The target is a DUF1244 domain-containing protein from Erythrobacter.

Target sequence: MDTNTDPLDQLPDAVAATAFRRLVRHLRHRHDAQNIDLMGLAGFCRNCLADWIVDGGFDGDKATAREVIHGMPQDEWKATRQTPATPEQLARMEASLARNAKE

Starting antibody Fv, numbered sequentially along each chain: VH: EVQLVESGGGLVQPGGSLRLSCAASGFTFDMHSDHWVRQAPGKGLEWVASIIDKLDVASYADSVKGRFTISADTSKNTAYLQMNSLRAEDTAVYYCARVDYGSDRSRRYFDYWGQGTLVTVSS VL: DIQMTQSPSSLSASVGDRVTITCRASQSIDDLLAWYQQKPGKAPKLLIYSASNLQSGVPSRFSGSRSGTDFTLTISSLQPEDFATYYCQQSYTLPWTFGQGTKVEIK

Backbone model:
């Protein structure tokens, strides 16, 4: 028995992929949750998911990966879903990113 | 190894437009913001605009709001400054600079600067 | 917007002198102040961050301090390469603003 095995790493790829696709579709549905709010709360956002599929070997550029995650082109999301950042949202984001820097 | 390279400066008449580019290379950090800072001849430094690339969120100085648009092309690791309705007072060297959030501490300071690109707005 | 009042606007000094440059913020900015050095035709170079922390590669003769909204850059023993213009910058809130600069000239 490998004493360092994380149960998450034992999850079959197909099961993990199904869960990931459900997560992404849920985040598309919840477009009221702004990327800056997600970043402030949890230290990641939809654009982070796009970066992670690129890191995993996605055959395309970052803009195309963002379109995969958002379900529409980046410019369309910005125009139809994204609201201007408030000073409070920016402050929460910066505090959250400080916690991310801890390895 | 780490570089920021500006391009797109030049001579333009009042009311004209220019697009500046800031190409980044050698960076390994996950989260950053790109900034434009300008310096008029013989004058001090003025912050102009920033974009948080991962969030595609932009902010502007009042002096340029409505006329300048900052953007990023994530596939090219490049930020842009679209400058419209240029005025004589926009004449300056434009520097790009980057703030890196991905280290083991929050940093709100410009460690990395480009060489600057001159924009001259003159009749 | 937060105004950064930098003084003096220029000074003349000799190699070996102790040089002090000050910035006052128009409101509290905590320690979120940086000092930059700029030589003619070059981009600014970060010297001090978070009011008092020395950036990597910057000589130890440079130091920064804070008292309330007053911030000080000190060069303990001026060297020939230190003749330049120095700027403070607050990063507490956007727009991030700079002091007007202090030109340090050879006497």
């Amino acid at each position: 028995m490998d004493t360092n095995t994380d149960p998450l790493d034992q999850l079959p790829d197909a099961v993990a992929a199904t869960a990931f696709r459900r997560l992404v579709r849920h985040l598309r549905h919840r477009h009221d949750a702004q990327n800056i709010d997600l970043m402030g709360l949890a230290g990641f956002c939809r654009n982070c998911l796009a970066d992670w599929i690129v890191d995993g070997g996605f055959d395309g550029d970052k803009a195309t990966a963002r379109e995969v995650i958002h379900g529409m082109p980046q410019d369309e999301w910005k125009a139809t879903r994204q609201t201007p950042a408030t000073p409070e949202q920016l402050a929460r984001m910066e505090a959250s990113l400080a916690r991310n820097a801890k390895e | 190894e780490v570089q920021l390279v500006e391009s797109g400066g030049g001579l333009v008449q009042p009311g004209g437009s220019l697009r500046l580019s800031c190409a980044a290379s050698g960076f390994t950090f996950d989260m950053h913001s790109d900034h434009w800072v300008r310096q008029a001849p013989g004058k001090g430094l003025e912050w102009v605009a920033s974009i948080i690339d991962k969030l595609d969120v932009a902010s502007y100085a009042d002096s340029v709001k409505g006329r300048f648009t900052i953007s990023a092309d994530t596939s090219k690791n490049t930020a842009y400054l679209q400058m419209n309705s240029l005025r004589a007072e926009d004449t300056a060297v434009y520097y790009c600079a980057r703030v890196d959030y991905g280290s083991d501490r929050s940093r709100r300071y410009f460690d990395y600067w480009g060489q600057g690109t001159l924009v001259t707005v003159s009749s | 917007d937060i105004q950064m009042t930098q003084s003096p606007s220029s000074l003349s000094a000799s190699v070996g002198d102790r040089v002090t440059i000050t910035c006052r913020a128009s409101q509290s900015i905590d320690d979120l102040l940086a000092w930059y050095q700029q030589k003619p035709g070059k981009a600014p170079k970060l010297l001090i961050y978070s009011a008092s922390n020395l950036q990597s590669g910057v000589p130890s003769r440079f130091s920064g301090s804070r008292s309330g909204t007053d911030f000080t850059l000190t060069i303990s023993s001026l060297q020939p390469e230190d003749f330049a213009t120095y700027y403070c910058q607050q990063s507490y809130t956007l727009p991030w603003t700079f002091g007007q600069g202090t030109k340090v000239e050879i006497k």

Nothing here is measured in a lab: every structure and every outcome is a computed prediction.

## Trial 1: Heavy-chain 52 and 103

Heavy-chain Ile52Arg/Ser103Ile, applied to the starting design, yields a much looser predicted binder. Originally, Ile52 in CDR-H2 rests against the target's Met93, while Ser103 in CDR-H3 grazes target Ala101. The variant has no reliable pose, so its contacts are unknown. A long, charged arginine may suit the methionine poorly, but either substitution could be responsible.

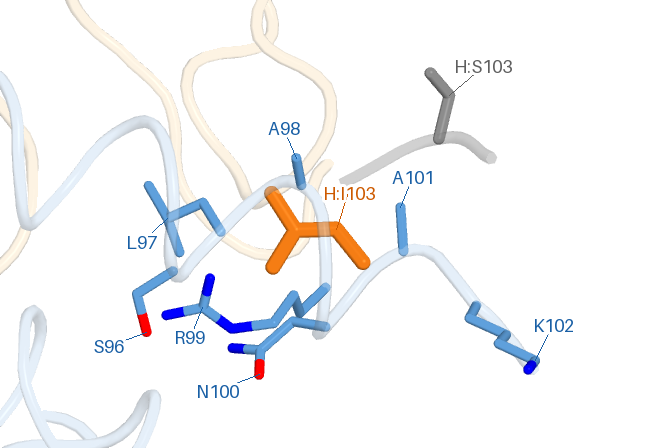
Heavy-chain Ser103Ile, laid onto the earlier pose near target Leu97, Asn100 and Ala101, with the old side chain gray, the new one orange and target residues blue. Throughout, dashed lines are the polar contacts of just the one model drawn; some don't hold up in repeat predictions, and the text doesn't count them.

## Trial 2: Heavy-chain 56 and 108

It seems that heavy-chain Asp56Ser/Arg108Tyr is strongly unfavorable to predicted binding. Asp56 in CDR-H2 forms a salt bridge with target Lys78, and Arg108 in CDR-H3 forms one with target Glu94. Neither replacement is charged, which may be why this variant cannot be placed with confidence. The starting design remains the running best.

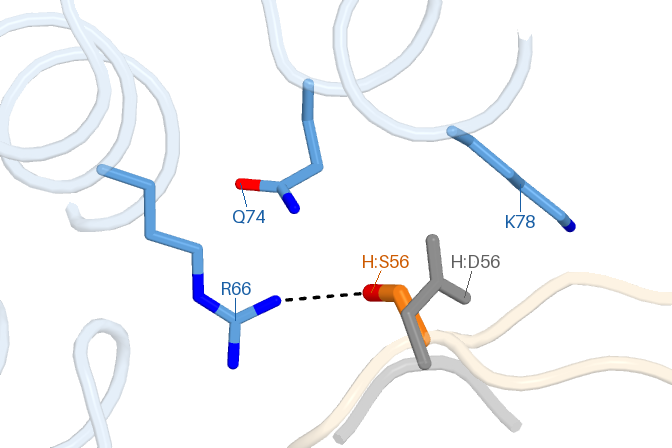
Heavy-chain Asp56Ser beside target Arg66, Gln74 and Lys78.

## Trial 3: Heavy-chain 53 and 106

Heavy-chain Asp53Glu/Ser106Gly is a predicted gain for binding. The longer Glu53 keeps the salt bridge to target Arg66, though a backbone hydrogen bond to that residue disappears. Gly106 gives up serine's faint touch on target Ala98, and heavy-chain Tyr101 now reaches target Met93. Glycine's flexibility might help CDR-H3 settle, but the credit cannot be divided. Both substitutions carry forward.

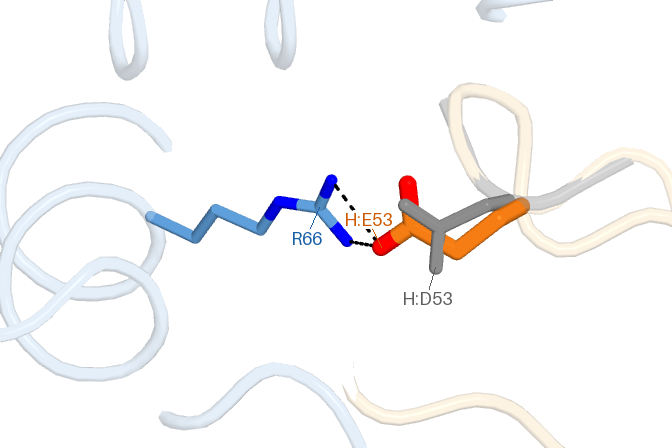
Heavy-chain Asp53Glu with target Arg66.

## Trial 4: Heavy-chain 30 and 101

Under heavy-chain Asp30Asn/Tyr101Asp, the predicted affinity falls sharply. Asp30 in CDR-H1 has no lasting target contact in the running best, whereas Tyr101 lies against Met93 and Leu97 on a target helix. With no trustworthy pose for the variant, the cause is uncertain, but putting a small acid on that hydrophobic patch is the likelier problem.

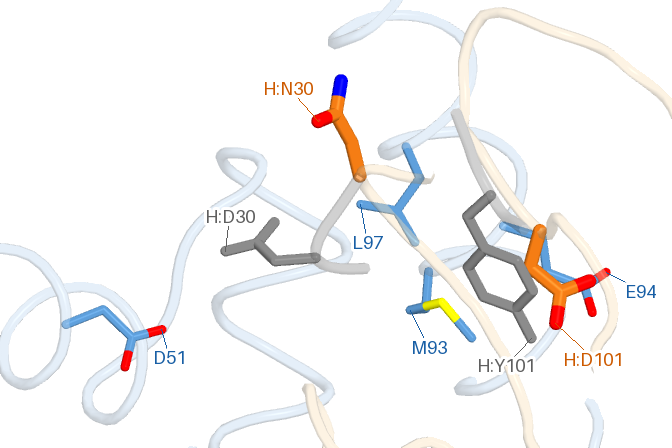
Heavy-chain Asp30Asn/Tyr101Asp, laid onto the earlier pose, with target Asp51, Met93, Glu94 and Leu97.

## Trial 5: Heavy-chain 57 and 58

Heavy-chain Val57Leu/Ala58Glu yields a binder expected to hold the target more tightly. In CDR-H2, Leu57 packs against target Gln82, where valine met Ala85. Ala58 had no steady partner, but Glu58 forms a salt bridge with target Lys78.

Nearby, heavy-chain Glu53 adds a salt bridge to target Lys62 and recovers the backbone hydrogen bond to Arg66. Better charge pairing across this basic region plausibly outweighs some lost packing, including heavy-chain Leu55 on target Met93. This becomes the running best.

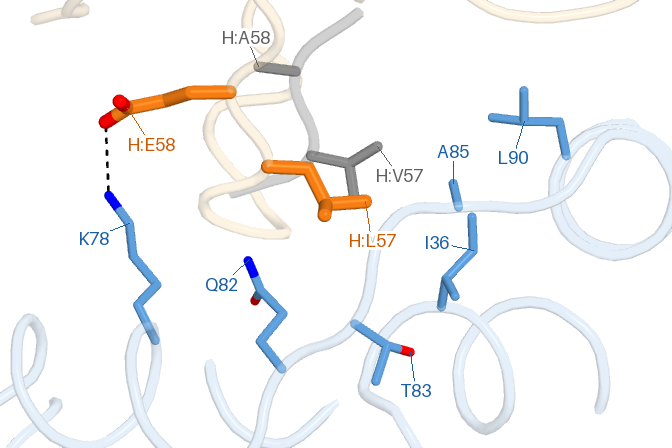
Heavy-chain Val57Leu/Ala58Glu near target Lys78, Gln82 and Ala85.

## Trial 6: Heavy-chain 52 and 56

Heavy-chain Ile52Leu/Asp56Phe, when placed in the running best, appears unfavorable to modelled binding. Leu52 meets target Met93 just as isoleucine does. Phe56 still lies against target Gln74 and Lys78 and keeps the backbone hydrogen bond to Gln82, but it loses aspartate's hydrogen bond to Gln74 and salt bridge to Lys78. Packing alone probably cannot replace those polar interactions.

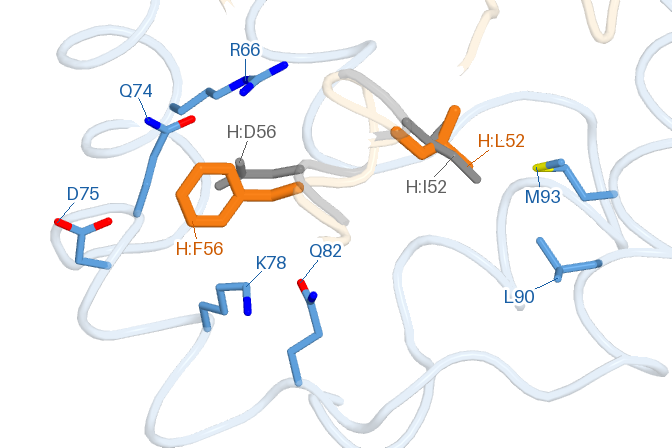
Heavy-chain Ile52Leu/Asp56Phe with target Gln74, Lys78, Gln82 and Met93.

## Trial 7: Heavy-chain 31 and 105

Heavy-chain Met31Ile/Arg105Tyr is predicted to be roughly binding-neutral. Ile31 in CDR-H1 preserves methionine's contact with target Leu97 and adds one with Met39, a hydrophobic exchange in a hydrophobic spot. Tyr105 in CDR-H3 only brushes target Ala98, as arginine does. Neither substitution is kept.

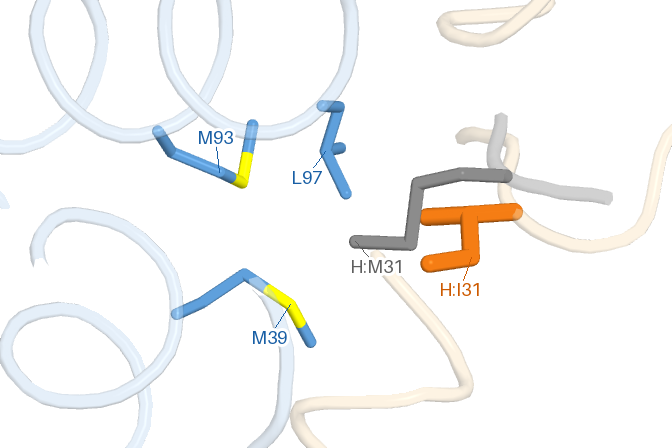
Heavy-chain Met31Ile among target Met39, Met93 and Leu97.

## Trial 8: Heavy-chain 52 and light-chain 92

Under heavy-chain Ile52Met with light-chain Tyr92Phe, the computed affinity hardly moves. Met52 maintains the packing against target Met93, suggesting room for another nonpolar side chain there. In CDR-L3, tyrosine's contact with target Pro87 fades to a light touch with phenylalanine. The running best is unchanged.

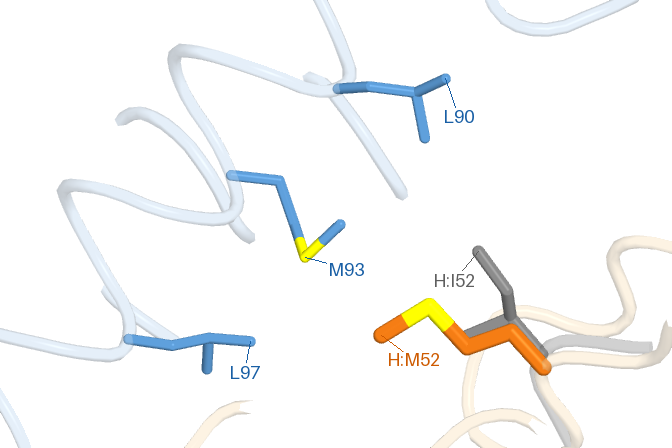
Heavy-chain Ile52Met near target Leu90, Met93 and Leu97.

## Trial 9: Heavy-chain 105 and light-chain 93

Heavy-chain Arg105Pro with light-chain Thr93Asp, applied to this binder, yields a tighter predicted binder. Where arginine only skims target Ala98, Pro105 nestles against Glu94, Ala95 and Ala98, and neighboring heavy-chain Gly106 gains a backbone hydrogen bond to Glu94. Proline's compact, rigid ring may hold CDR-H3 close to this alanine-rich helix face.

In CDR-L3, Asp93 also sits more fully against target Pro87 than threonine did, so either substitution may contribute. Both join the running best.

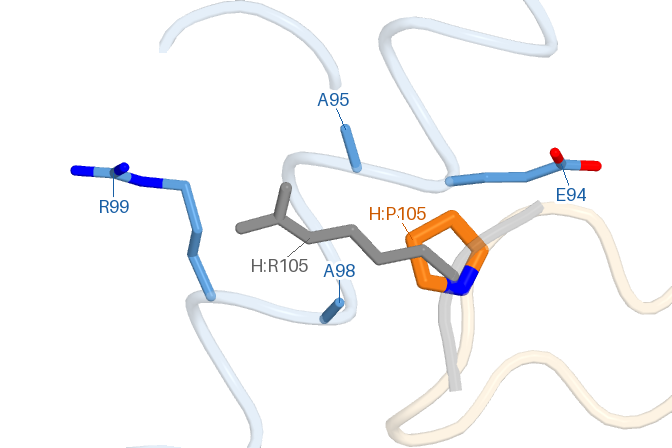
Heavy-chain Arg105Pro beside target Glu94, Ala95 and Ala98.

## Trial 10: Heavy-chain 52 and 108

It seems that heavy-chain Ile52Asp/Arg108Gln is very unfavorable to predicted binding. Asp52 lets go of target Met93, and neutral Gln108 loses the salt bridge to target Glu94, scarcely reaching it. Heavy-chain Pro105 also slips off target Glu94 and Ala98. New contacts elsewhere, such as heavy-chain Arg107 against Glu94, apparently cannot make up for this weakened hold on the helix.

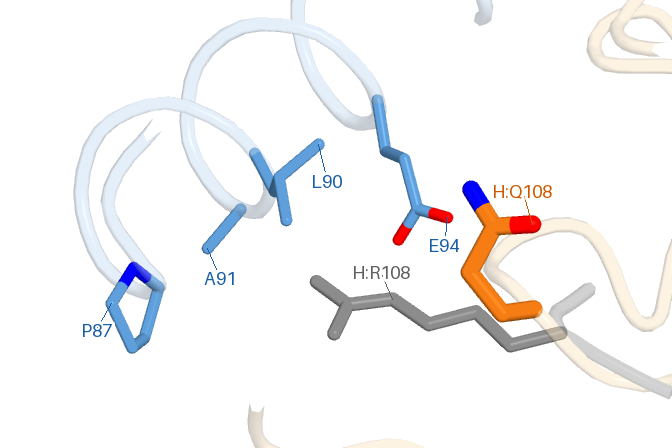
Heavy-chain Arg108Gln near target Leu90, Ala91 and Glu94.

## Trial 11: Heavy-chain 107 and light-chain 94

Heavy-chain Arg107Lys with light-chain Leu94Tyr is about binding-neutral in the prediction. Neither arginine nor lysine at 107 engages the target steadily. The larger Tyr94 in CDR-L3 reaches target Leu90, which leucine does not, while heavy-chain Leu57 loses its packing on target Gln82. These changes may offset each other, and the pair is not carried forward.

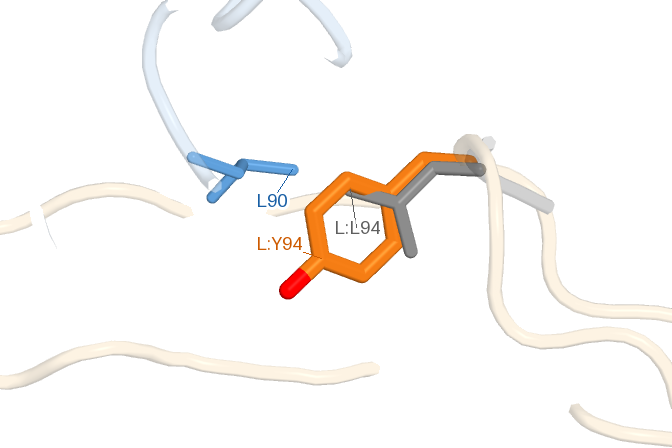
Light-chain Leu94Tyr with target Leu90.

## Trial 12: Heavy-chain 58 and 108

Under heavy-chain Glu58Asp/Arg108Lys, the expected affinity drops steeply. Yet Asp58 still forms a salt bridge with target Lys78, Lys108 still forms one with target Glu94, and heavy-chain Leu57 merely shifts from target Gln82 to Ala85. The contacts do not explain so large a loss. Side-chain reach or geometry may matter in addition to charge.

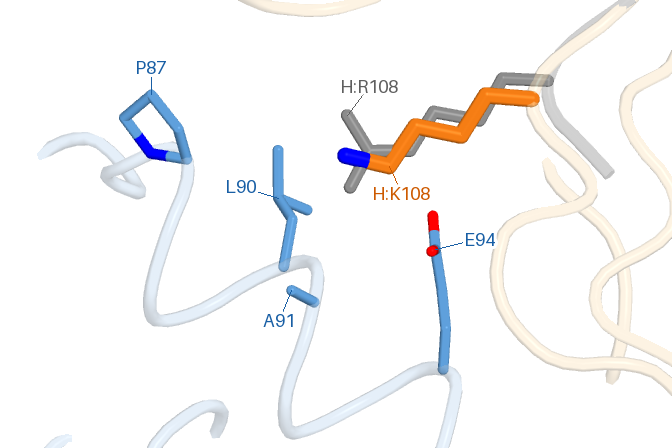
Heavy-chain Arg108Lys near target Leu90, Ala91 and Glu94.

## Trial 13: Heavy-chain 31 and 101

Heavy-chain Met31Tyr/Tyr101Asp yields a binder modelled as far looser than the running best. Tyr31 retains methionine's contact with target Leu97. Asp101, however, gives up tyrosine's packing across target Met93, Glu94 and Leu97 and brings a negative charge close to Glu94. Lost packing and repulsion are a likely explanation, consistent with trial 4, although Tyr101Asp is not isolated in either trial.

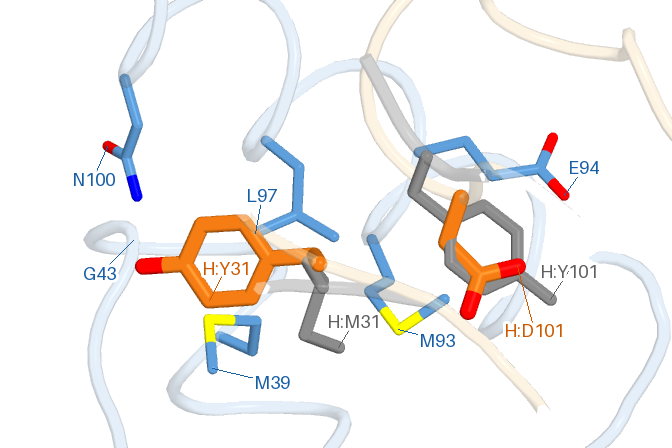
Heavy-chain Met31Tyr/Tyr101Asp with target Met39, Met93, Glu94 and Leu97.

## Trial 14: Heavy-chain 53 and 57

Heavy-chain Glu53Met/Leu57Phe, when placed in the running best, looks highly unfavorable to computed binding. Uncharged Met53 forfeits the salt bridges to target Lys62 and Arg66, along with the backbone hydrogen bond to Arg66. Phe57 spreads further along a target loop, from Gln82 to Pro84 and Ala85. But heavy-chain Asp56 and Gly106 lose their backbone hydrogen bonds to the target, and the extra packing seems a poor trade.

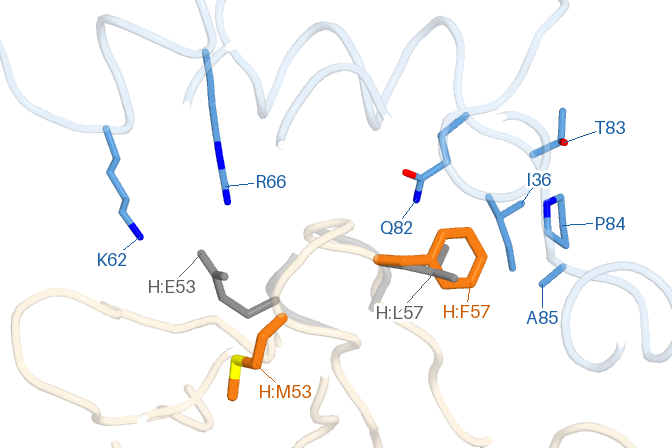
Heavy-chain Glu53Met/Leu57Phe near target Lys62, Arg66, Gln82, Pro84 and Ala85.

## Trial 15: Heavy-chain 101 and 105

Heavy-chain Tyr101Asn/Pro105Arg is a predicted loss for binding. Asn101 only grazes target Leu97, and the restored Arg105 only grazes Ala98, where tyrosine and proline both sat snugly on the helix. Heavy-chain Gly106 loses its hydrogen bond to target Glu94, and heavy-chain Ile52 leaves target Met93. Asparagine is neutral, so the result suggests that packing here matters even without charge repulsion.

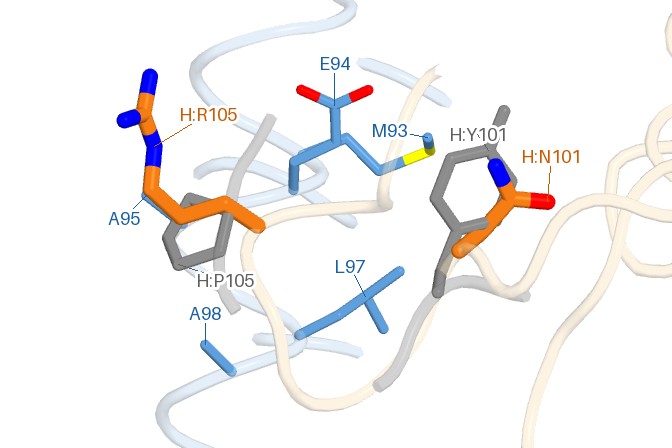
Heavy-chain Tyr101Asn/Pro105Arg beside target Met93, Glu94, Ala95, Leu97 and Ala98.

## What the predictions favor

The best design overall comes from trial 9 and carries heavy-chain Asp53Glu/Val57Leu/Ala58Glu/Arg105Pro/Ser106Gly with light-chain Thr93Asp. It is predicted to bind far better than the starting design, with a confidently modelled interface.

Final sequence: VH: EVQLVESGGGLVQPGGSLRLSCAASGFTFDMHSDHWVRQAPGKGLEWVASIIEKLDLESYADSVKGRFTISADTSKNTAYLQMNSLRAEDTAVYYCARVDYGSDPGRRYFDYWGQGTLVTVSS VL: DIQMTQSPSSLSASVGDRVTITCRASQSIDDLLAWYQQKPGKAPKLLIYSASNLQSGVPSRFSGSRSGTDFTLTISSLQPEDFATYYCQQSYDLPWTFGQGTKVEIK

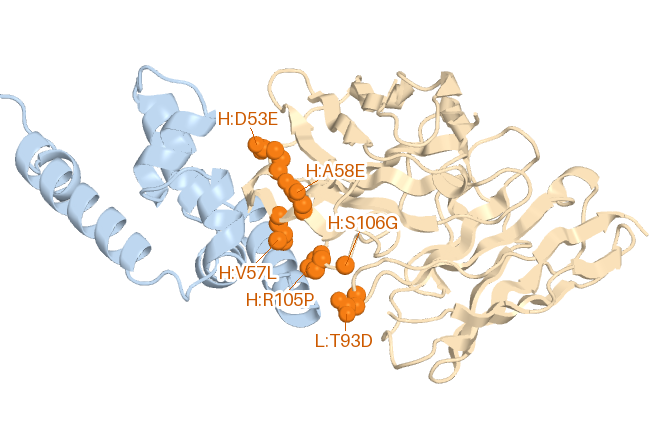
The final complex, with the target pale blue, the binder pale orange and side chains that differ from the start as orange spheres.

Because substitutions come in pairs, each preference is an inference. The predictions favor an acidic CDR-H2 edge, with heavy-chain Glu53 facing target Lys62 and Arg66, and heavy-chain Asp56 and Glu58 facing target Lys78. Between them, heavy-chain Lys54 pairs with target Asp51, and heavy-chain Leu55 packs against target Ile36, Met39 and Cys45, though neither position was varied.

Along the target helix bearing Met93, Glu94 and Leu97, the predictions favor nonpolar heavy-chain residues at 31 and 52, tyrosine at 101, a compact Pro105 and Gly106, and arginine at 108 opposite Glu94. Light-chain Tyr92 and Asp93 add packing on target Pro87.

The changes to avoid are those seen in the weaker predicted binders, all in the heavy chain: a charge at 52, a small polar residue at 101, and removal of the acid at 53 or 56. Even the charge-preserving pair Glu58Asp/Arg108Lys fares badly, so matching charge alone may not be enough.